Scientist: The target is the MPN domain of UPF0758 protein PCC7424_2073 from Gloeothece citriformis: VEINDPVSAVAALSHDLMWQNQERFAIVLLNVKNQIIGTKLISIGTATETLVHPREIFREVLKQGATKLIIGHNHPSGNVAPSQEDIDLTEQLLKAATFLNFPLLDHLILGNGNHQSLRTVTDL

The starting binder is a nanobody, numbered sequentially along its chain: QVQLVESGGGLVQPRGSLRLSCAASGFVDDILIISWYRQAPGKEREMVSTIGMFIDKTNYSDSVKGRFTISRDNAKNTVYLHMNSLKPEDTAVYYCNAVADRGSPWGQGTQVTVSS

The predicted pose of the binder on its target:
């Protein structure tokens, strides 16, 4: 499956995220041709910053030989507006991705058939 | 969690040198990168340099390339910023920041003042 637009990215994440009653964080790993080479559920449940593990994410990227990354999480309420914590996390992951010369293409928030990209409120 | 403490700031003459330290404690094995930032009065905080904690990679802003060197001592869980050829425009509070599995903490900052 090839990721060419926001709709295809949402579709790739939706099975794990869209309709879940707990907050989940997942990644989509891509090759140079934007083809999905893997998806992985990173965390389940809501908590502080410890739910998301930047080191684990980038270890998985390197392990799988991915060249690009899309990340996503859901808001079980269906309100996909980003929180300040979502913005801060996105910026911190972007710092690491930029340092590693590894494109982080987007961070998507999903819920109850809705989605929101963090590209509009971060440096993505 | 991870805690960061900066030290080594002070007053220095132009063209002088200074070494800043960023000591990490707590869950230090969770740290992916450590960065130095600085904030001059009336300006926004800006990135100075970043170092990988488990790969040998460093990065520098254009304003400090060739003058500053970032390094780490894993035995002491400490990252250093070696500042050479200091200029008055380097005057700022210098902060370190980590990207880690358990958050992205900041230190309290250390003042560097380069006299004119």
């Amino acid at each position: 499956v090839e990721i060419n637009d926001p709709v295809s990215a949402v579709a790739a994440l939706s099975h794990d995220l869209m309709w879940q009653n707990q907050e989940r964080f997942a990644i989509v790993l891509l090759n140079v041709k934007n083809q999905i080479i893997g998806t992985k559920l990173i965390s389940i449940g809501t908590a502080t910053e410890t739910l998301v593990h930047p080191r684990e994410i980038f270890r998985e990227v390197l392990k799988q030989g991915a060249t690009k990354l899309i990340i996503g999480h859901n808001h079980p309420s269906g309100n996909v507006a980003p929180s300040q914590e979502d913005i801060d996390l996105t910026e911190q992951l972007l710092k690491a991705a930029t340092f590693l010369n590894f494109p982080l293409l987007d961070h998507l928030i999903l819920g109850n058939g809705n989605h929101q990209s963090l590209r509009t409120v971060t440096d993505l | 969690q991870v805690q960061l403490v900066e030290s080594g700031g002070g007053l220095v003459q132009p063209r002088g040198s200074l070494r800043l330290s960023c000591a990490a404690s707590g869950f230090v094995d969770d740290i992916l990168i450590i960065s130095w930032y600085r904030q001059a009065p009336g300006k926004e905080r800006e990135m100075v340099s970043t170092i990988g904690m488990f790969i040998d990679k460093t990065n520098y802003s254009d304003s400090v390339k060739g003058r500053f060197t970032i390094s780490r001592d894993n035995a002491k869980n400490t990252v250093y910023l070696h500042m050479n050829s200091l200029k008055p425009e380097d005057t700022a509070v210098y902060y370190c920041n980590a990207v880690a599995d358990r958050g992205s903490p900041w230190g309290q900052g250390t003042q560097v003042t380069v006299s004119s």

Colleague: Every structure and outcome here is a computed prediction, not a laboratory measurement.

Scientist: Is binding preserved with K57→F in the binder's CDR2?

Colleague: No, predicted binding is greatly reduced. K57 rests against target F99, and the variant has no reliable pose. An aromatic neighbor apparently isn't reason enough to add another ring.

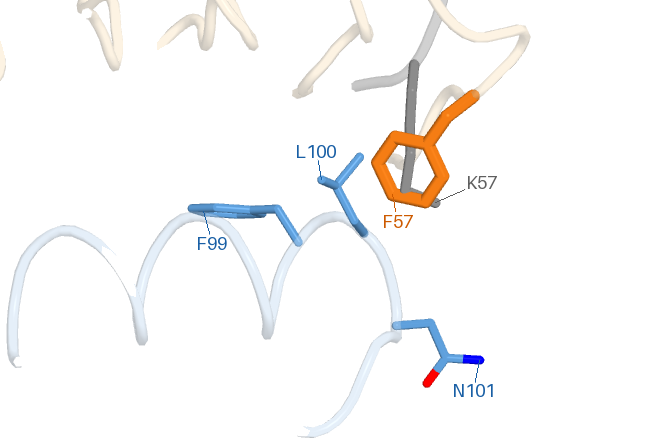
K57→F near target F99, L100 and N101, with the old side chain gray, the new one orange and target residues blue. Throughout, dashed lines are the polar contacts of just the one model drawn; the text counts only contacts that most of the models share.

Scientist: Does I33→F in CDR1 strengthen or weaken the complex?

Colleague: It weakens the modelled complex severely. I33 lies against target A96 and F99, and with phenylalanine the binder cannot be placed confidently. The ring may be too bulky there.

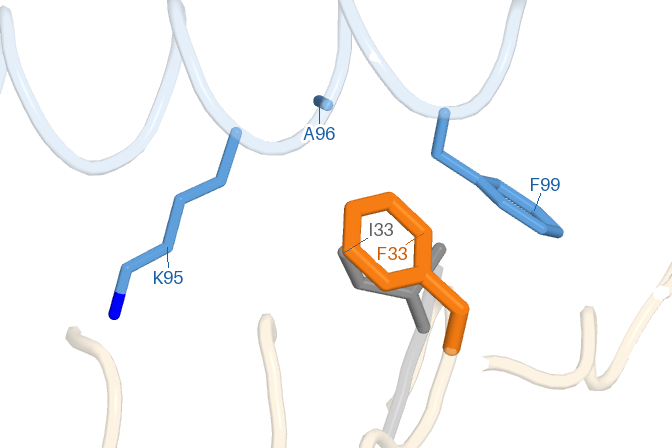
I33→F beside target K95, A96 and F99.

Scientist: Could T58→S in CDR2 with D101→S in CDR3 give a tighter hold?

Colleague: Yes, a tighter hold is predicted, and this becomes the working design. Position 58 only grazes target F99 either way. D101 contacts target H53, P54 and R55, while serine keeps just P54. Elsewhere, binder I31 gains a backbone hydrogen bond to target R55, and binder L32 and F54 reach target A96 and F58, respectively. Those gains may outweigh the losses, though neither mutation can be credited alone.

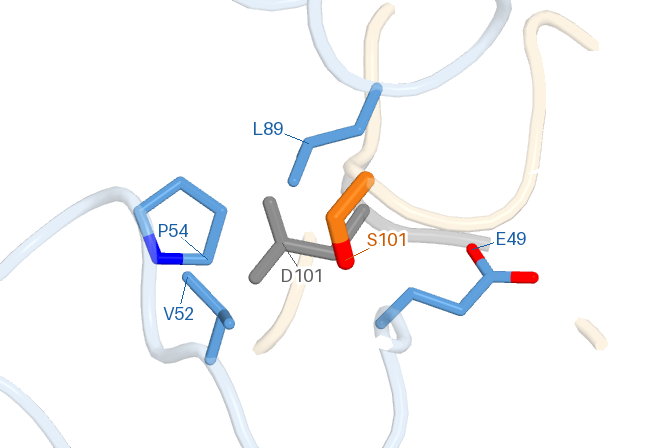
D101→S near target P54 and L89, with the old binder laid onto the new pose.

Scientist: What would you anticipate from I33→L with S101→F?

Colleague: Essentially no change in predicted binding, so neither is kept. Leucine touches target A96 as well as F99, and phenylalanine extends from target P54 to L89 and L93. The added contacts don't explain the flat result.

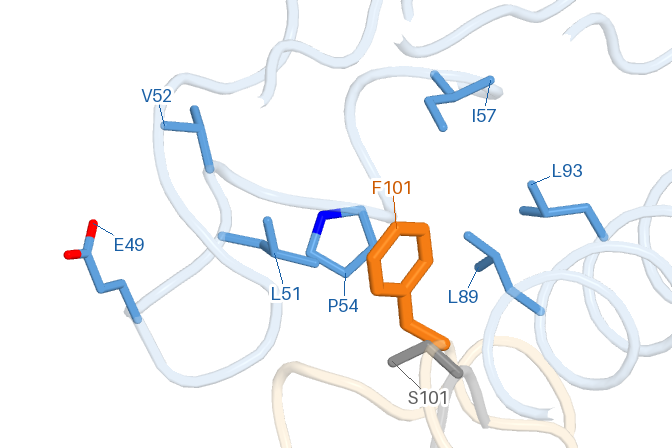
S101→F among target P54, L89 and L93.

Scientist: Is binding preserved with V99→L and S101→D in CDR3?

Colleague: No, it's predicted to fall sharply, with no dependable pose. Binder V99 sits against target Q92 and K95, and S101 against target P54. The starting design docks with D101, which casts some suspicion on the larger leucine.

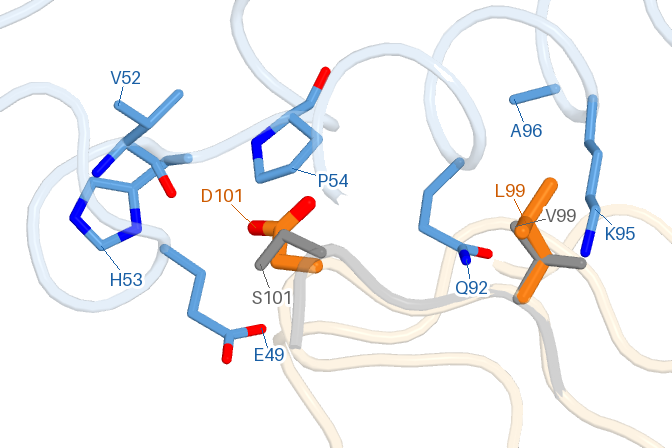
S101→D and V99→L laid onto the earlier pose, near target P54, Q92 and K95.

Scientist: Do D29→G and D30→W in CDR1 strengthen or weaken the complex?

Colleague: They weaken it greatly in the prediction, leaving its arrangement uncertain. D29's backbone hydrogen-bonds to target R55, while D30 only brushes target P54. Glycine's flexibility or tryptophan's bulk could unsettle the loop.

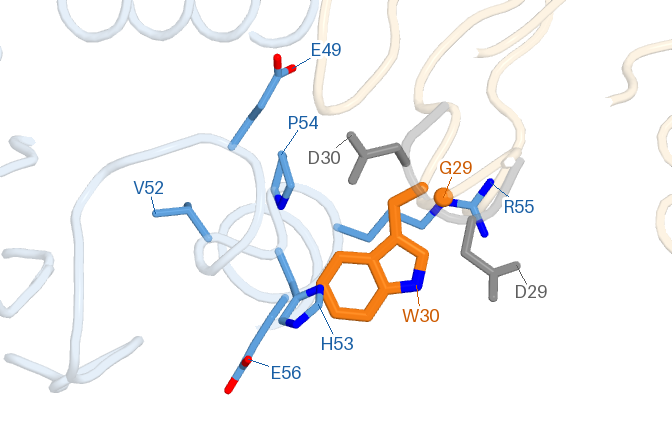
D30→W and D29→G laid onto the earlier pose, near target H53, P54 and R55.

Scientist: Could I31→V in CDR1 with N59→V in CDR2 tighten the hold?

Colleague: No, the computed hold stays similar, and the working design stands. Position 31 keeps its bond to target R55, plausibly because it uses the backbone, and position 59 still meets target F99.

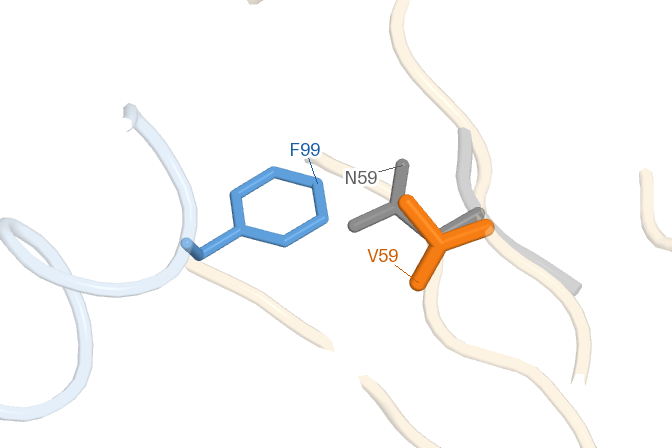
N59→V beside target F99.

Scientist: What would you expect from L32→D in CDR1 with R102→Y in CDR3?

Colleague: A steep predicted decline, with no convincing pose. L32 nestles against target P54, R55, F58 and A96, whereas R102 has no steady partner. A charge on that largely nonpolar patch is the likelier culprit.

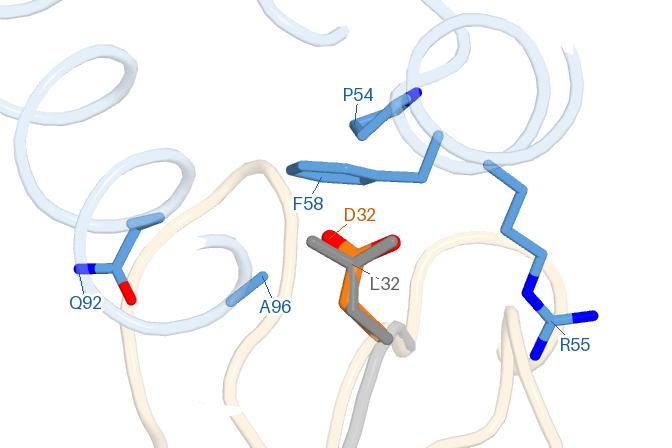
L32→D laid onto the earlier pose, near target P54, F58 and A96.

Scientist: Is binding preserved with F54→D in CDR2 and S101→F?

Colleague: Preserved and improved in the prediction, and both join the working design. F54 lies against target R55, F58 and R59; aspartate gives up F58 but forms a salt bridge with R59. Where serine meets only target P54, F101 also reaches target F25, I44, I57, L89 and L93. The pose shifts, and binder D29 gains a salt bridge and a backbone-to-backbone hydrogen bond with target R55.

Acids suit those arginines, and a ring suits that hydrophobic pocket. Since F101 brings no gain in its earlier pairing, its value may depend on this pose.

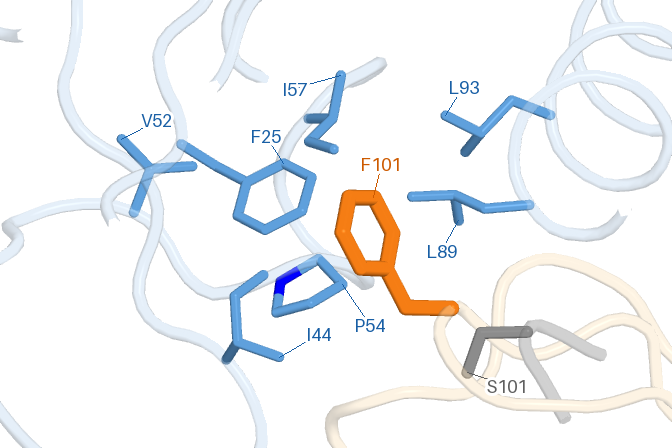
S101→F among target F25, I44, P54, I57, L89 and L93.

Scientist: Does R102→F strengthen or weaken the complex?

Colleague: It markedly weakens the modelled complex. Arginine leans on target I44, and phenylalanine on target F25 and I42 instead. Binder D30 loses its hydrogen bond to target G45's backbone, and binder I55 leaves target F58 and R59. The new packing may come at the expense of the other loops.

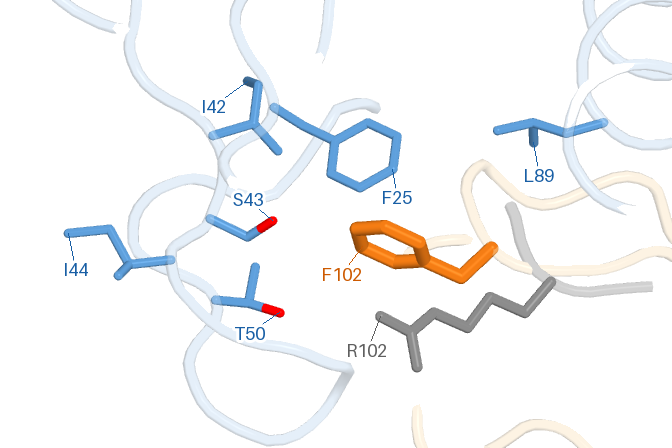
R102→F near target F25, I42 and I44.

Scientist: Could F27→L in CDR1 with S104→N in CDR3 give a tighter hold?

Colleague: No, a looser one is predicted. Leucine loses F27's contacts with target G45 and T46, while position 104 trades packing against target Q92 for a hydrogen bond to target K95. The pose shifts and binder D29 loses its backbone bond to target R55, so CDR1's losses may outweigh the new bonds.

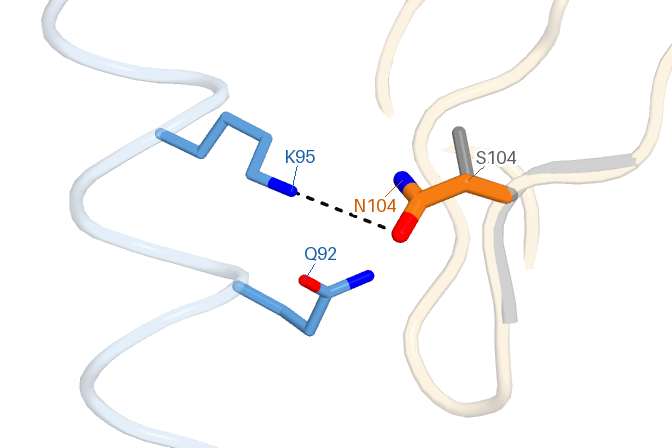
S104→N near target Q92 and K95, with the old binder laid onto the new pose.

Scientist: What would you anticipate from D54→T with S104→T?

Colleague: A decline in computed binding. Position 104 meets target Q92 either way. T54 touches target R55 and F58 but cannot form the salt bridge to R59, which is the likeliest cost.

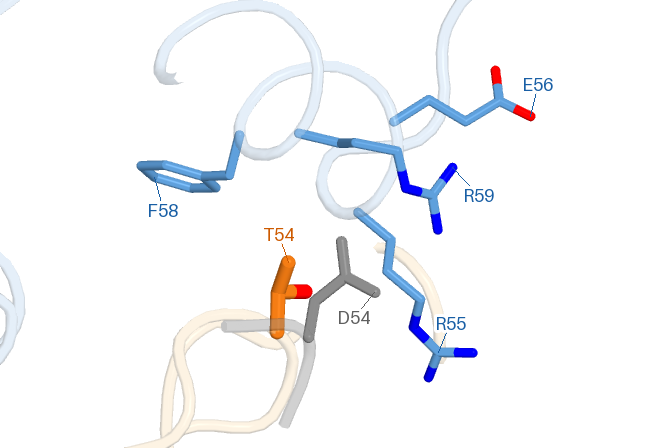
D54→T beside target R55, F58 and R59.

Scientist: Is binding preserved with L32→K plus T50→Q in CDR2?

Colleague: No, predicted binding drops heavily, and no clear pose emerges. L32 contacts target P54, F58 and A96, and binder T50 contacts target F99. Longer polar side chains probably suit these nonpolar partners poorly, though either mutation could be responsible.

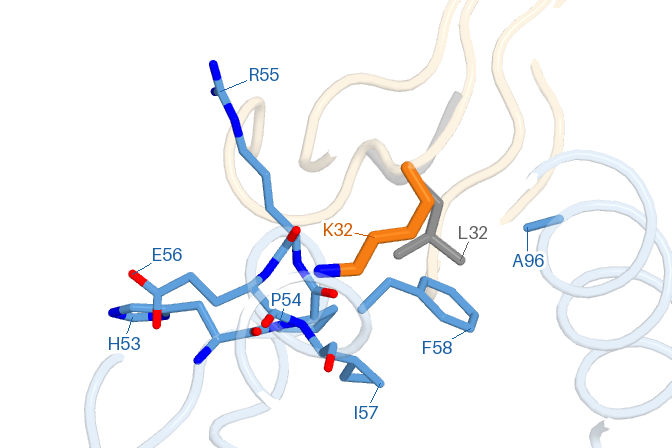
L32→K laid onto the earlier pose, near target P54, F58 and A96.

Scientist: Does I33→L alone strengthen or weaken the complex?

Colleague: It strengthens the predicted complex and enters the working design. Both side chains meet target A96 and F99. Binder G103 gains a backbone hydrogen bond to target Q92, while binder R102 leaves target I44. Leucine's different branching may let the binder settle better in this pose.

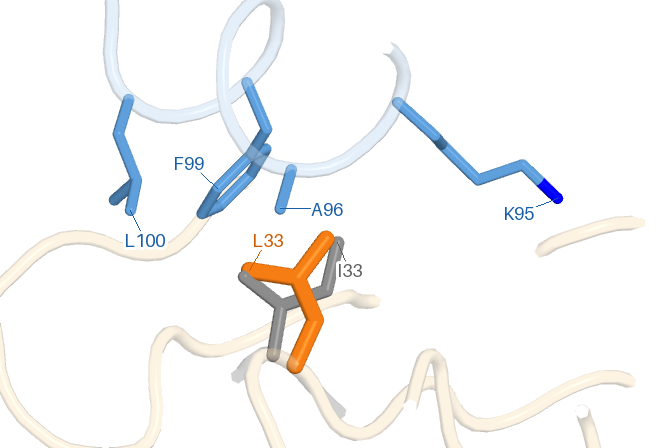
I33→L beside target A96 and F99.

Scientist: Could F27→L with L33→V tighten the hold?

Colleague: No, the modelled hold is far looser. Position 27 now has no steady contact with either side chain. Valine keeps target A96 and F99 and adds L100, but binder D29 loses its contact with target H53 and its backbone bond to target R55. The pair may seat CDR1 less well.

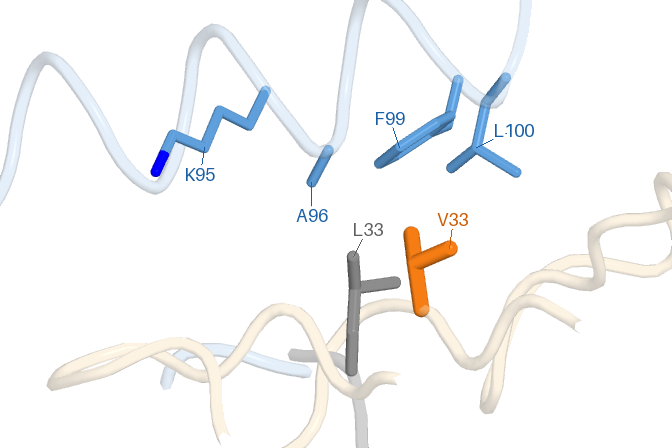
L33→V near target A96, F99 and L100.

Scientist: What would you expect from F27→V with L33→W?

Colleague: A large predicted decline, without a trustworthy pose. F27 has no stable target contact to lose, while tryptophan may crowd leucine's spot against target A96 and F99. That would fit the phenylalanine trial at position 33.

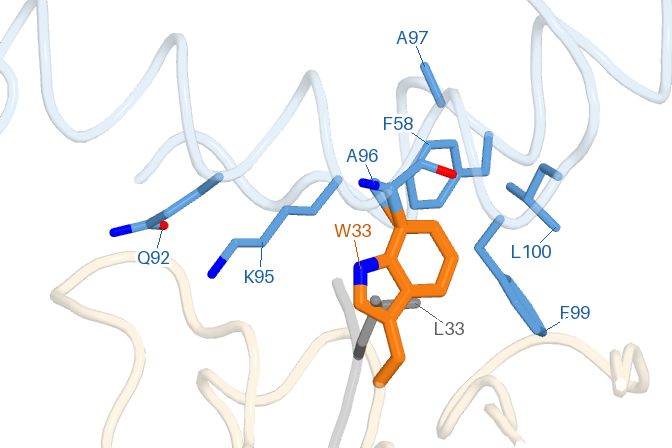
L33→W near target F58, A96 and F99.

Scientist: Is binding preserved with L32→E?

Colleague: No, it's predicted to be greatly reduced. L32 rests on target A96, and with glutamate the binder finds no settled placement. This mutation comes alone, supporting the inference that charge is also the trouble with aspartate and lysine here.

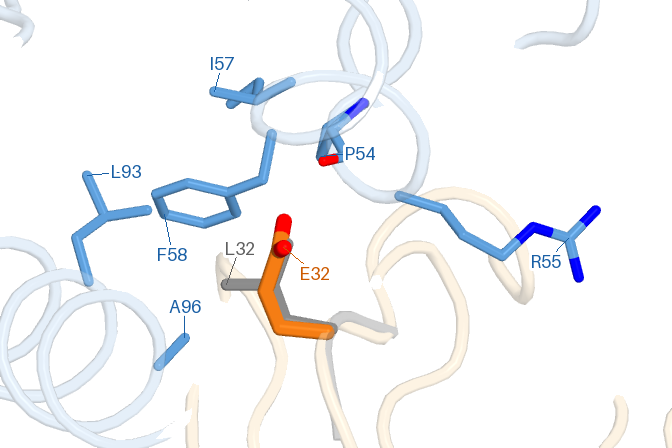
L32→E laid onto the earlier pose, near target P54, F58 and A96.

Scientist: Do L33→H and, in CDR2, I55→A strengthen or weaken the complex?

Colleague: They weaken the computed complex drastically, leaving the pose unresolved. Histidine brings a polar ring to leucine's place by target A96 and F99. Alanine removes most of a side chain that contacts target F58, R59 and L100. Either could be costly.

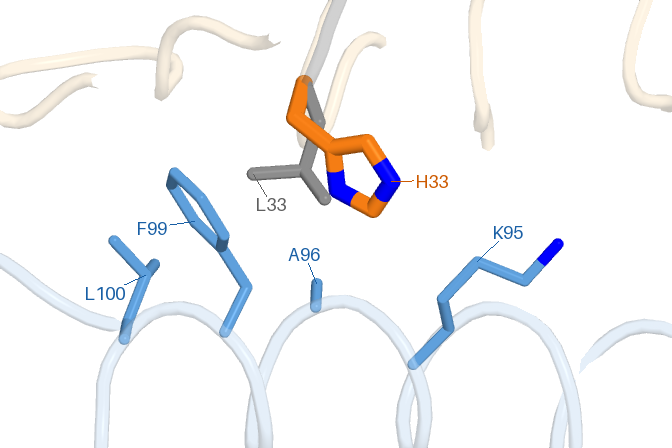
L33→H laid onto the earlier pose, near target A96, F99 and L100.

Scientist: Could L33→I with G103→N in CDR3 give a tighter hold?

Colleague: No, a much looser hold is expected. Isoleucine keeps target A96 and F99 and adds L100. Asparagine loses glycine's backbone bond to target Q92 and only skims target L89, and binder D29's backbone bond to target R55 also goes. This undoes a favorable mutation, and the loop may also need glycine's flexibility.

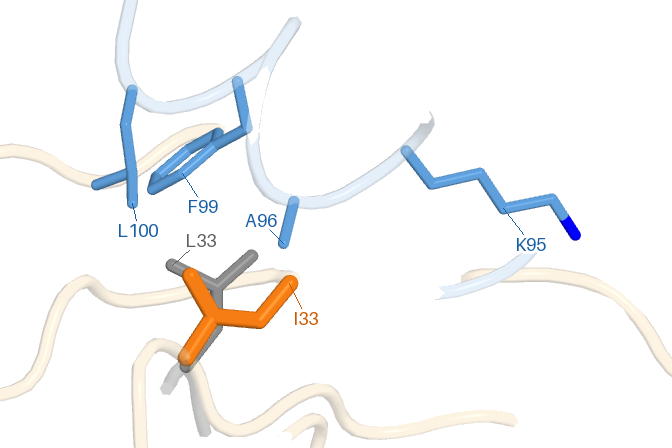
L33→I beside target A96, F99 and L100.

Scientist: Which design is best overall?

Colleague: The working design carrying I33→L, F54→D, T58→S and D101→F, which has a confidently modelled interface and is predicted to bind far better than the start: QVQLVESGGGLVQPRGSLRLSCAASGFVDDILLISWYRQAPGKEREMVSTIGMDIDKSNYSDSVKGRFTISRDNAKNTVYLHMNSLKPEDTAVYYCNAVAFRGSPWGQGTQVTVSS

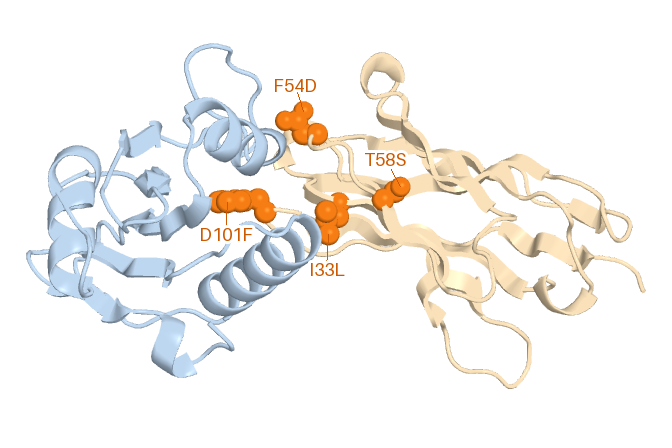
The final complex, with the target pale blue, the binder pale orange and side chains that differ from the start as orange spheres.

Scientist: What does this target want from a binder?

Colleague: The predictions favor fitted hydrophobic packing alongside acidic residues. That means phenylalanine at binder 101 for the pocket around target F25, I57, L89 and L93, and leucines at binder 32 and 33 against the target helix bearing A96 and F99. Aspartates at binder 29 and 54 pair with target R55 and R59, respectively. They also favor keeping binder K57 and R102 and, on the less direct evidence of paired mutations, I55, V99 and G103.

They argue against charge at binder 32, rings at 33, and phenylalanine at 57 or 102. Extra local contacts are no guarantee of better predicted binding, particularly when hydrogen bonds are lost elsewhere.